Scientist: The target is an immunity protein 35 domain-containing protein from Chloroflexota.

Target sequence: MSVQAQELKRLAEKVLSDLGVTDYSELQLTYALKVEGKWRVSFDYGHRGGFASATTRKLGSFAADAKSGEIEGMWLDRSWK

Starting antibody Fv, numbered sequentially along each chain: VH: EVQLVESGGGLVQPGGSLRLSCAASGLTSSDSEMRWVRQAPGKGLEWVSLIDYDGGKAYADSVKGRFIISRHNSKNILYLQMNSLRAEDTAVYFCARFDFRVQDRVWGQGTAVTVSA VL: DIQLTQSPSFLSASVGDRVTITCRASQGSRFLFAWYQQKPGRAPKLLIYAADRLESGVPSRFSGSGSGTVFTLTISSLQPEDFATYYCQQNHGESWTFGQGTKLEIK

Backbone model:
């Protein structure tokens, strides 16, 4: 069974878990594209570590096979350099 | 900073062809989704086509079979080959870049295409 | 096909006014929804993405909200530089769909 758009948030949560990020809040999808059987997904999430009342949103993204749901790439943080 | 510059627009007769180019500069990566969006005079924005960073392509129904999107990865240039042009294709054509990993969107300034007898 | 209908098509307001523009989608998904500003002769500029996320560098007087099929762009205190046409936009699959635009004139 192929991955549908409503399952993308669950996959984003798996990405965070696989990368050891468990202390987060308010994970929200911000983009998704399905082309030629592959999902490209962007999301952000709240990070509660560090300073008190931290409200900074951090970025994440992943690519996944739409048929199997296999994560084919994952990226956290906007350190684009 | 990423910049996109379109070129190749001009005046062409119905049934003719034209190739648009979009040159990208300031890129830190050549991997991105690229799109063409057009705007007819005095009208709103209309999506035309995309090419994904893996080379996957899609087209609006209004241009399928007539327009071909492509990309030269080594030169960071996006192309739109427009064939069998019609009066309704008259528009300013913008290229746009989106990188889903860094979540940015960049637009070019557009190139004008006029299809007129 | 997804259709986006903006209202109003034309809006005239004074500096300092609170302005709200509405976009109705035939199918809605907030994380795929964005607002753009376009000034004459210029490229569109992203203001809001994912329905309520403010793009970097955009003044805080701009905000977005909405869910389901109805989305709004609000300018809390209109400034002279906000004269422009505003478009809502939604991704669905491979395509972008735009609303027909709202032209904002400042008196």
């Amino acid at each position: 069974m192929s991955v549908q758009a409503q399952e993308l948030k669950r996959l984003a949560e798996k990405v965070l878990s696989d990368l050891g990020v468990t202390d987060y809040s308010e994970l929200q999808l911000t983009y998704a594209l399905k082309v030629e059987g592959k999902w490209r997904v962007s999301f952000d999430y709240g990070h509660r570590g560090g300073f008190a009342s931290a409200t900074t949103r951090k970025l994440g993204s992943f690519a996944a096979d739409a048929k199997s749901g296999e994560i084919e790439g994952m990226w956290l943080d906007r350190s684009w350099k | 900073e990423v910049q996109l510059v379109e070129s190749g627009g001009g005046l062409v007769q119905p049934g003719g062809s034209l190739r648009l180019s979009c040159a990208a500069s300031g890129l830190t990566s050549s991997d991105s989704e690229m799109r063409w969006v057009r705007q007819a005079p005095g009208k709103g924005l209309e999506w035309v086509s995309l090419i994904d960073y893996d080379g996957g392509k899609a087209y609006a129904d209004s241009v399928k079979g007539r327009f071909i999107i492509s990309r030269h990865n080594s030169k960071n240039i996006l192309y739109l080959q427009m064939n069998s042009l019609r009066a309704e294709d008259t528009a300013v054509y913008f290229c746009a870049r989106f990188d889903f990993r860094v979540q940015d969107r960049v637009w070019g300034q557009g190139t004008a295409v006029t299809v007129s007898a | 096909d997804i259709q986006l209908t903006q209202s109003p098509s034309f809006l005239s307001a004074s500096v300092g006014d609170r302005v709200t523009i509405t976009c109705r989608a035939s199918q809605g998904s907030r994380f795929l929804f964005a607002w753009y500003q376009q000034k004459p002769g210029r490229a569109p500029k992203l203001l809001i993405y994912a329905a309520d996320r403010l793009e970097s560098g955009v003044p805080s007087r701009f905000s977005g909200s909405g869910s389901g099929t109805v989305f709004t762009l609000t300018i809390s205190s209109l400034q002279p530089e906000d004269f422009a046409t505003y478009y809502c936009q939604q991704n669905h699959g491979e395509s972008w769909t735009f609303g027909q635009g709202t032209k904002l004139e400042i008196k």

Colleague: The structures and all effects on binding are computed predictions, not measurements.

Scientist: Does heavy-chain F100L give the target a stronger partner than the starting design, our reference?

Colleague: No, a weaker one is predicted. In CDR-H3, F100 lies against target Y31, R40, S61 and W75, and its backbone hydrogen-bonds to S42. The mutant has no reliable modelled pose, but leucine probably cannot cover that broad patch as a ring does.

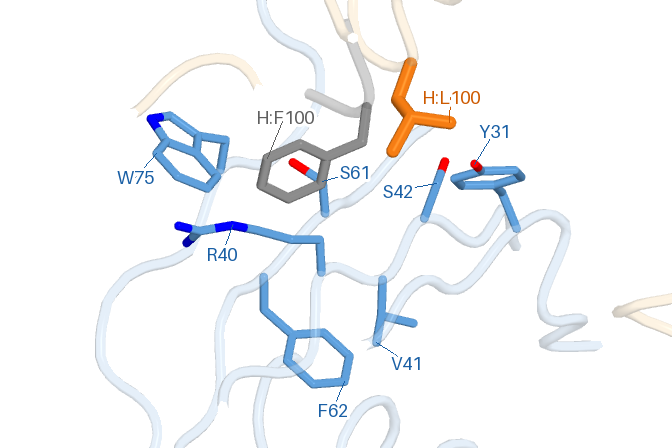
Heavy-chain F100L near target Y31, R40, S61 and W75, with the old side chain gray, the new one orange and target residues blue. Dashes in these pictures mark polar contacts in a single prediction; the text counts only contacts that most of the models share.

Scientist: Is heavy-chain L50I with light-chain A50P a gain, a loss or neutral?

Colleague: A predicted loss. Heavy-chain L50 in CDR-H2 grazes target L33 and V35, while light-chain A50 in CDR-L2 rests on target T30. The mutant's placement is uncertain. Either isoleucine's branching or proline's rigidity could disturb the fit.

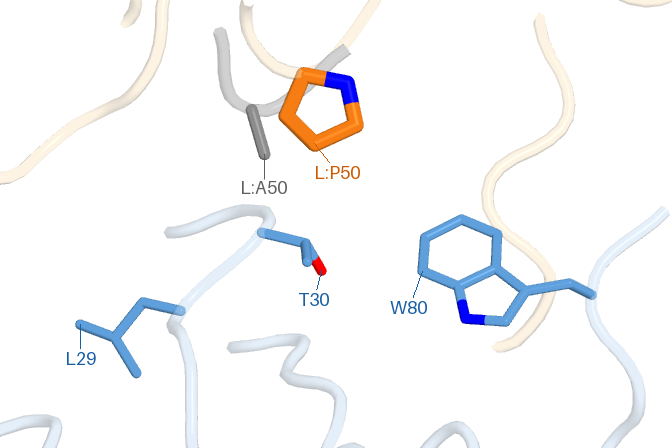
Light-chain A50P beside target L29 and T30.

Scientist: Can I order light-chain R53H without losing binding?

Colleague: No, binding is expected to drop. R53 in CDR-L2 hydrogen-bonds to target Q28 and forms a salt bridge with D44, despite the nearby positive R57. No dependable pose emerges, but histidine, shorter and mostly neutral, is unlikely to replace those bonds.

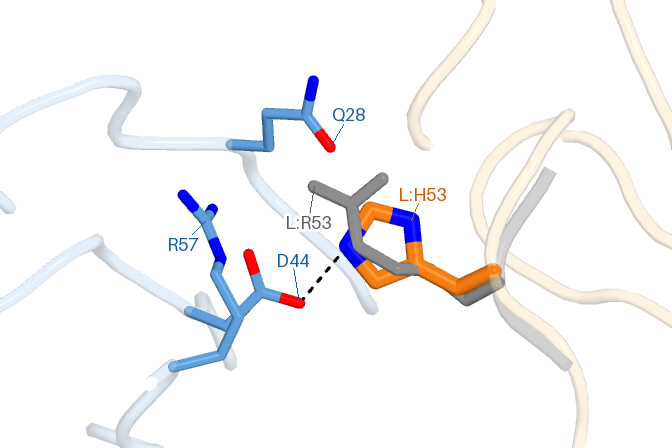
Light-chain R53H with target Q28, D44 and R57.

Scientist: Does light-chain L32V make a stronger partner?

Colleague: No, the prediction is about equivalent. L32 in CDR-L1 touches target Y31 and A32, and the shorter valine keeps only Y31. The contact with A32 seems dispensable here, and the reference keeps leucine.

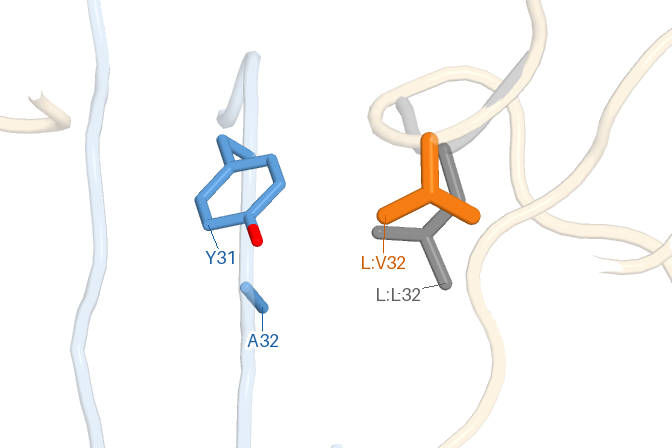
Light-chain L32V next to target Y31 and A32.

Scientist: How would you label heavy-chain F98I with light-chain E94I?

Colleague: As a computed loss. In CDR-H3, I98 still meets target Y31, as F98 does. In CDR-L3, E94 sits against target V35, whereas I94 only brushes L33, K34 and V35. Heavy-chain R35 also loses its hydrogen bond to target Y31. The fit may be looser, but neither mutation can be singled out.

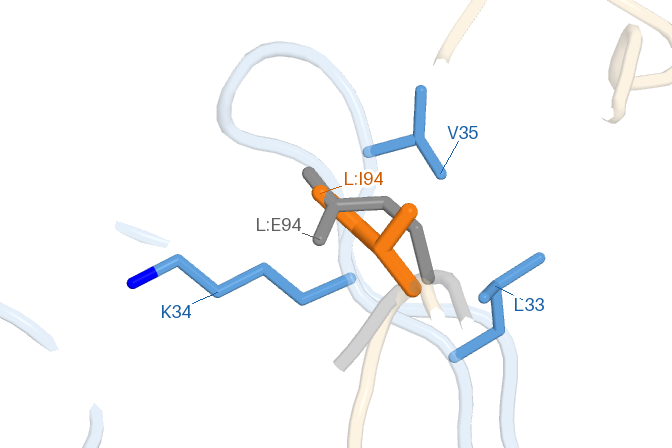
Light-chain I94 replacing E94 near target L33, K34 and V35.

Scientist: Is heavy-chain F98M with heavy-chain R101Y safe to order?

Colleague: No, predicted binding falls sharply. In CDR-H3, F98 contacts target Y31 and R101 lies along target W75. The pair removes a ring from one position and a positive charge from the other, both suited to aromatic neighbours. Without a trustworthy pose, the cause stays open.

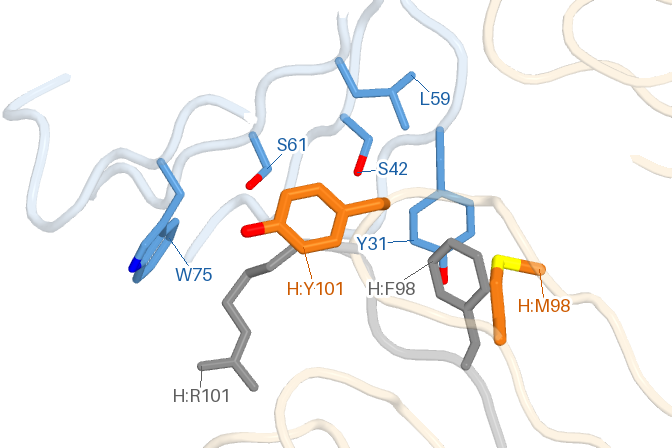
Heavy-chain F98M and R101Y with target Y31, S42 and W75.

Scientist: Would light-chain R53E give the target a stronger partner?

Colleague: No, a weaker one in the prediction, with no settled pose. Glutamate might suit target R57, but it replaces the salt bridge to target D44 with a like charge. Together with the histidine result, this suggests that pairing with D44 and Q28 matters more than relieving repulsion from R57.

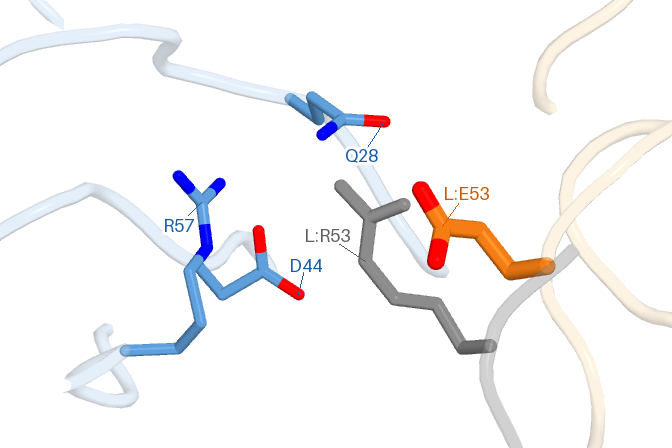
Light-chain R53E among target Q28, D44 and R57.

Scientist: Gain, loss or neutral for heavy-chain E33M?

Colleague: A modelled loss. E33 in CDR-H1 hydrogen-bonds to target Y31 and touches L33. The mutant cannot be placed with confidence. Methionine could suit the leucine, but is a poor substitute for a carboxylate accepting a hydrogen bond from tyrosine.

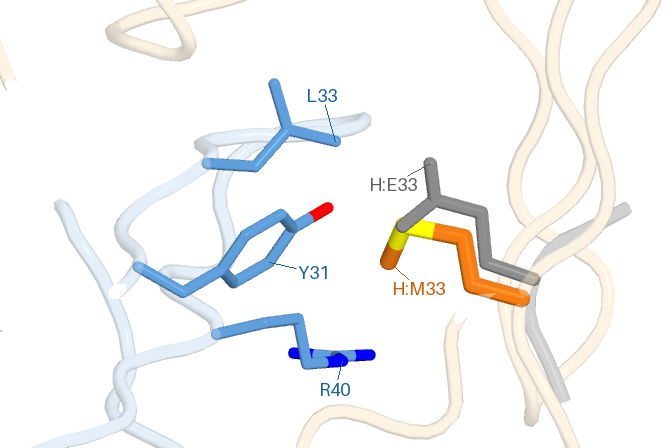
Heavy-chain E33M near target Y31 and L33.

Scientist: Can I order heavy-chain F98Y without worrying about binding?

Colleague: Yes, binding is predicted to improve. The CDR-H3 ring stays against target Y31, and tyrosine adds a hydrogen bond to target S42. The extra hydroxyl apparently finds a polar partner without sacrificing the aromatic contact. This mutant becomes the reference.

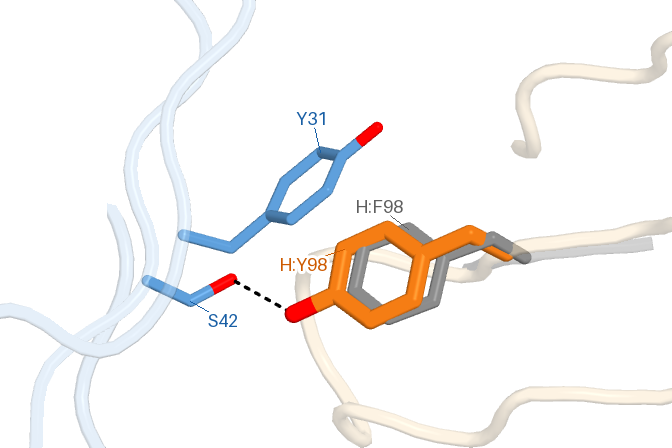
Heavy-chain F98Y with target Y31 and S42.

Scientist: Does heavy-chain F100L with light-chain Y49G beat that reference?

Colleague: No, it is predicted to be weaker. F100 now contacts target R40, S61, F62 and W75. Leucine keeps R40, S61 and the backbone bond to S42, and picks up V41, but loses the aromatic neighbours. Glycine removes the contact of framework Y49 with target T30. A new salt bridge from heavy-chain D54 to target K38 does not appear to compensate. F100L was unfavorable alone, so the cost of Y49G is unclear.

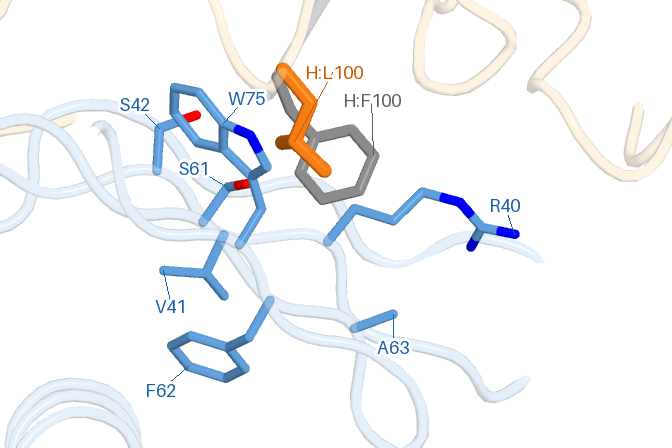
Heavy-chain F100L near target R40, V41, S61, F62 and W75.

Scientist: What label does light-chain R53P get?

Colleague: A large predicted loss. Proline only skims target Q28, giving up the hydrogen bond there and the salt bridge to D44, and it may strain CDR-L2. Elsewhere, light-chain F31 leaves target Y31 and meets A5 and L8 on a helix, suggesting a wider shift. Once again, arginine's reach and charge seem hard to replace.

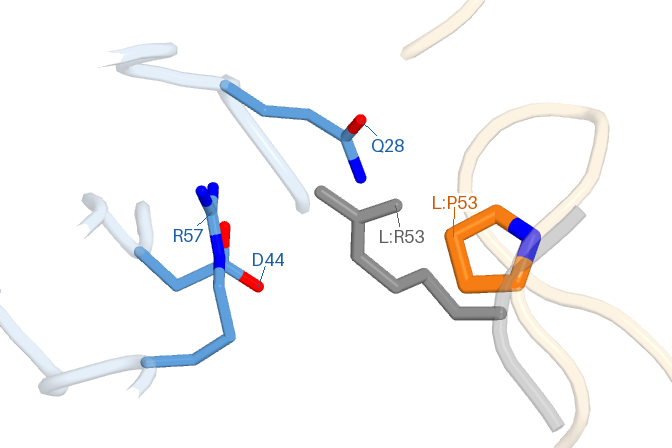
Light-chain R53P beside target Q28, D44 and R57.

Scientist: Could I order light-chain F31V and keep binding?

Colleague: No, expect a steep drop. F31 in CDR-L1 spans the target strand from L29 to A32. Valine keeps L29, T30 and Y31 but misses A32, and heavy-chain D52 loses some contact with target R40. Those changes look modest for such a drop, though valine presumably buries much less surface than the ring.

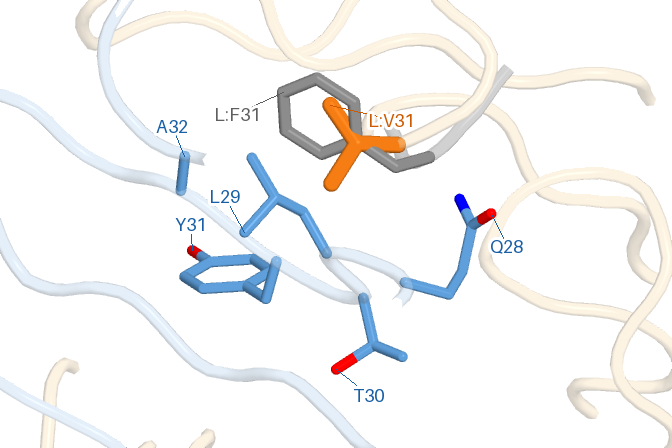
Light-chain F31V along target L29, T30, Y31 and A32.

Scientist: Is heavy-chain Y98G with heavy-chain F100H a stronger partner?

Colleague: No, a far weaker one is predicted, and its pose is unresolved. Glycine removes the side chain that meets target Y31 and S42, and may loosen CDR-H3. Histidine puts a smaller, more polar ring where F100 meets target R40, S61, F62 and W75. Their separate costs are unknown.

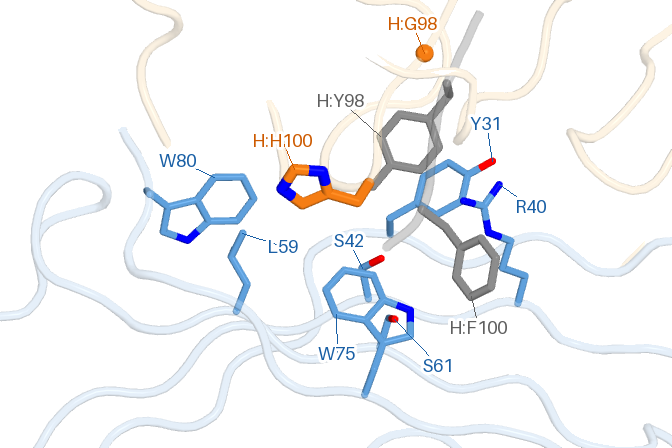
Heavy-chain Y98G and F100H with target Y31, R40, S42 and W75.

Scientist: How do you classify heavy-chain D31F?

Colleague: As a predicted gain. D31 in CDR-H1 makes no lasting contact with the target, whereas phenylalanine reaches target W75. Covering tryptophan with another ring plausibly extends the hydrophobic interface, even though heavy-chain D52 loses some contact with target R40. The new reference carries D31F and F98Y in the heavy chain.

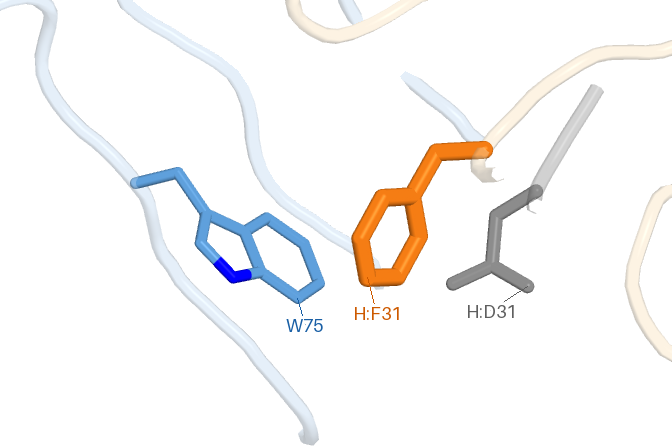
Heavy-chain D31F beside target W75.

Scientist: Can I safely order heavy-chain R35F with light-chain E94W?

Colleague: No, computed binding is much worse. R35 in CDR-H1 hydrogen-bonds to target Y31, and E94 in CDR-L3 touches target V35. Phenylalanine cannot make that bond, and either bulky ring could crowd the interface. No credible pose emerges to distinguish these explanations.

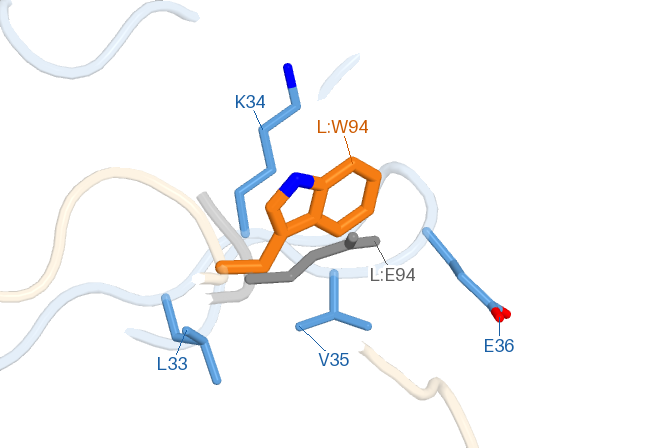
Light-chain E94W near target L33, K34, V35 and E36.

Scientist: Does heavy-chain Y98E strengthen the partnership?

Colleague: No, it is predicted to weaken it greatly. Glutamate still touches target Y31 but loses the bond to S42. Heavy-chain Q103 lets go of target L59 and G60, and light-chain F31 leaves target Y31, although heavy-chain F100 gains contact there. A charged side chain seems a poor replacement for the ring in this enclosed part of CDR-H3.

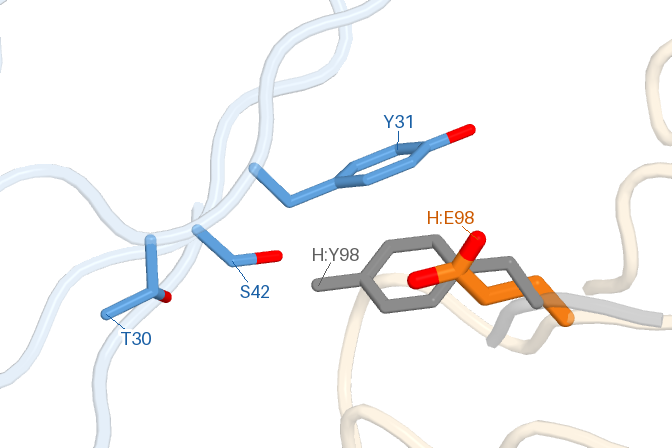
Heavy-chain Y98E with target T30, Y31 and S42.

Scientist: Is heavy-chain R101K with light-chain G93E a gain, a loss or neutral?

Colleague: A gain, as modelled. K101 keeps arginine's contact with target W75. In CDR-L3, G93 only grazes target L33 and K34, but E93 lies against K34 and forms a salt bridge with it. Both E93 and light-chain E94 gain backbone hydrogen bonds to the K34 backbone. Meanwhile, heavy-chain F100 trades target S61 and W75 for Y31 and L33, and heavy-chain R35 loses its bond to Y31.

The new bonds make G93E a tempting explanation, but neither mutation is tested alone. Both join the reference.

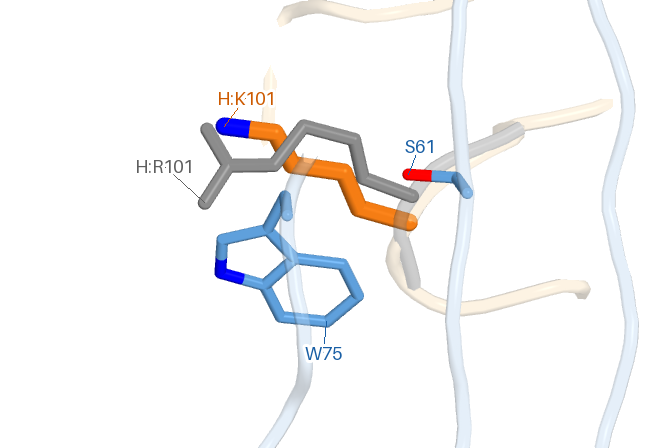
Heavy-chain R101K near target S61 and W75.

Scientist: Can I order heavy-chain Q103H without losing binding?

Colleague: Yes, predicted binding holds about steady. Q103 in CDR-H3 hydrogen-bonds to target T30 and the backbones of F43 and G60, and touches S42 and L59. Histidine keeps the G60 bond and lies against S42, F43 and L59. The bonds to T30 and F43 go, as does the heavy-chain F100 backbone bond to S42. The ring's packing may offset those losses, and the reference keeps glutamine.

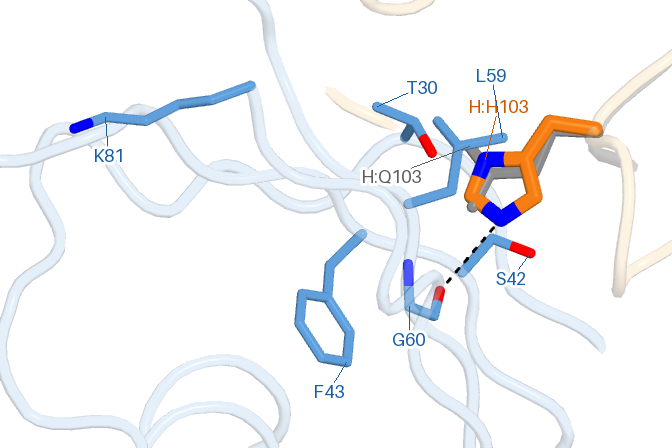
Heavy-chain Q103H among target T30, S42, F43, L59 and G60.

Scientist: Which design comes out best overall?

Colleague: The one with heavy-chain D31F, F98Y and R101K and light-chain G93E. It is predicted to bind far better than the start, with a confidently modelled interface.

Its sequence is: VH: EVQLVESGGGLVQPGGSLRLSCAASGLTSSFSEMRWVRQAPGKGLEWVSLIDYDGGKAYADSVKGRFIISRHNSKNILYLQMNSLRAEDTAVYFCARYDFKVQDRVWGQGTAVTVSA VL: DIQLTQSPSFLSASVGDRVTITCRASQGSRFLFAWYQQKPGRAPKLLIYAADRLESGVPSRFSGSGSGTVFTLTISSLQPEDFATYYCQQNHEESWTFGQGTKLEIK

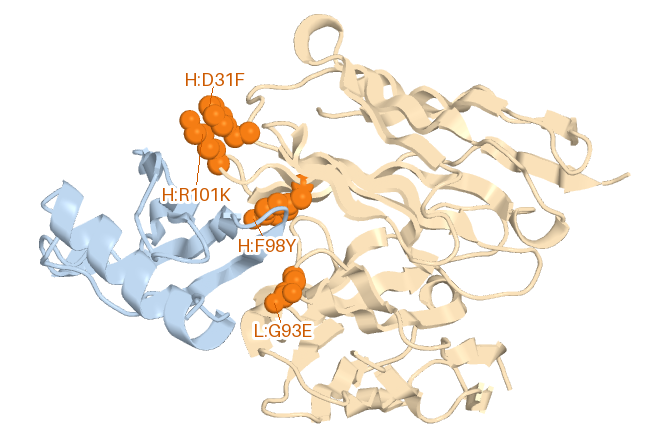
The final complex, with the target pale blue, the binder pale orange and side chains that differ from the start as orange spheres.

Scientist: What does this target want from a binder?

Colleague: The predictions favor covering its strands, especially around target Y31, with aromatic rings supported by polar partners. That means tyrosine at heavy-chain 98, which also bonds to target S42, and phenylalanine at heavy-chain 100 and light-chain 31. Heavy-chain 33 favors glutamate, which hydrogen-bonds to target Y31. Phenylalanine also helps at heavy-chain 31, although its contact with target W75 is not evident in the final model.

Around these, the predictions favor arginine at light-chain 53 for target Q28 and D44. They also favor glutamate at light-chain 93, facing target K34, in combination with lysine at heavy-chain 101 against target W75. Heavy-chain D52 and D54 pair with target R40, though neither is tested by mutation. Heavy-chain 103 accepts glutamine or histidine, and light-chain 32 accepts leucine or valine.

The changes to avoid, on these predictions, are shrinking the rings at heavy-chain 100 and light-chain 31, putting an acid at heavy-chain 98, removing the acid at heavy-chain 33, and replacing the arginine at light-chain 53.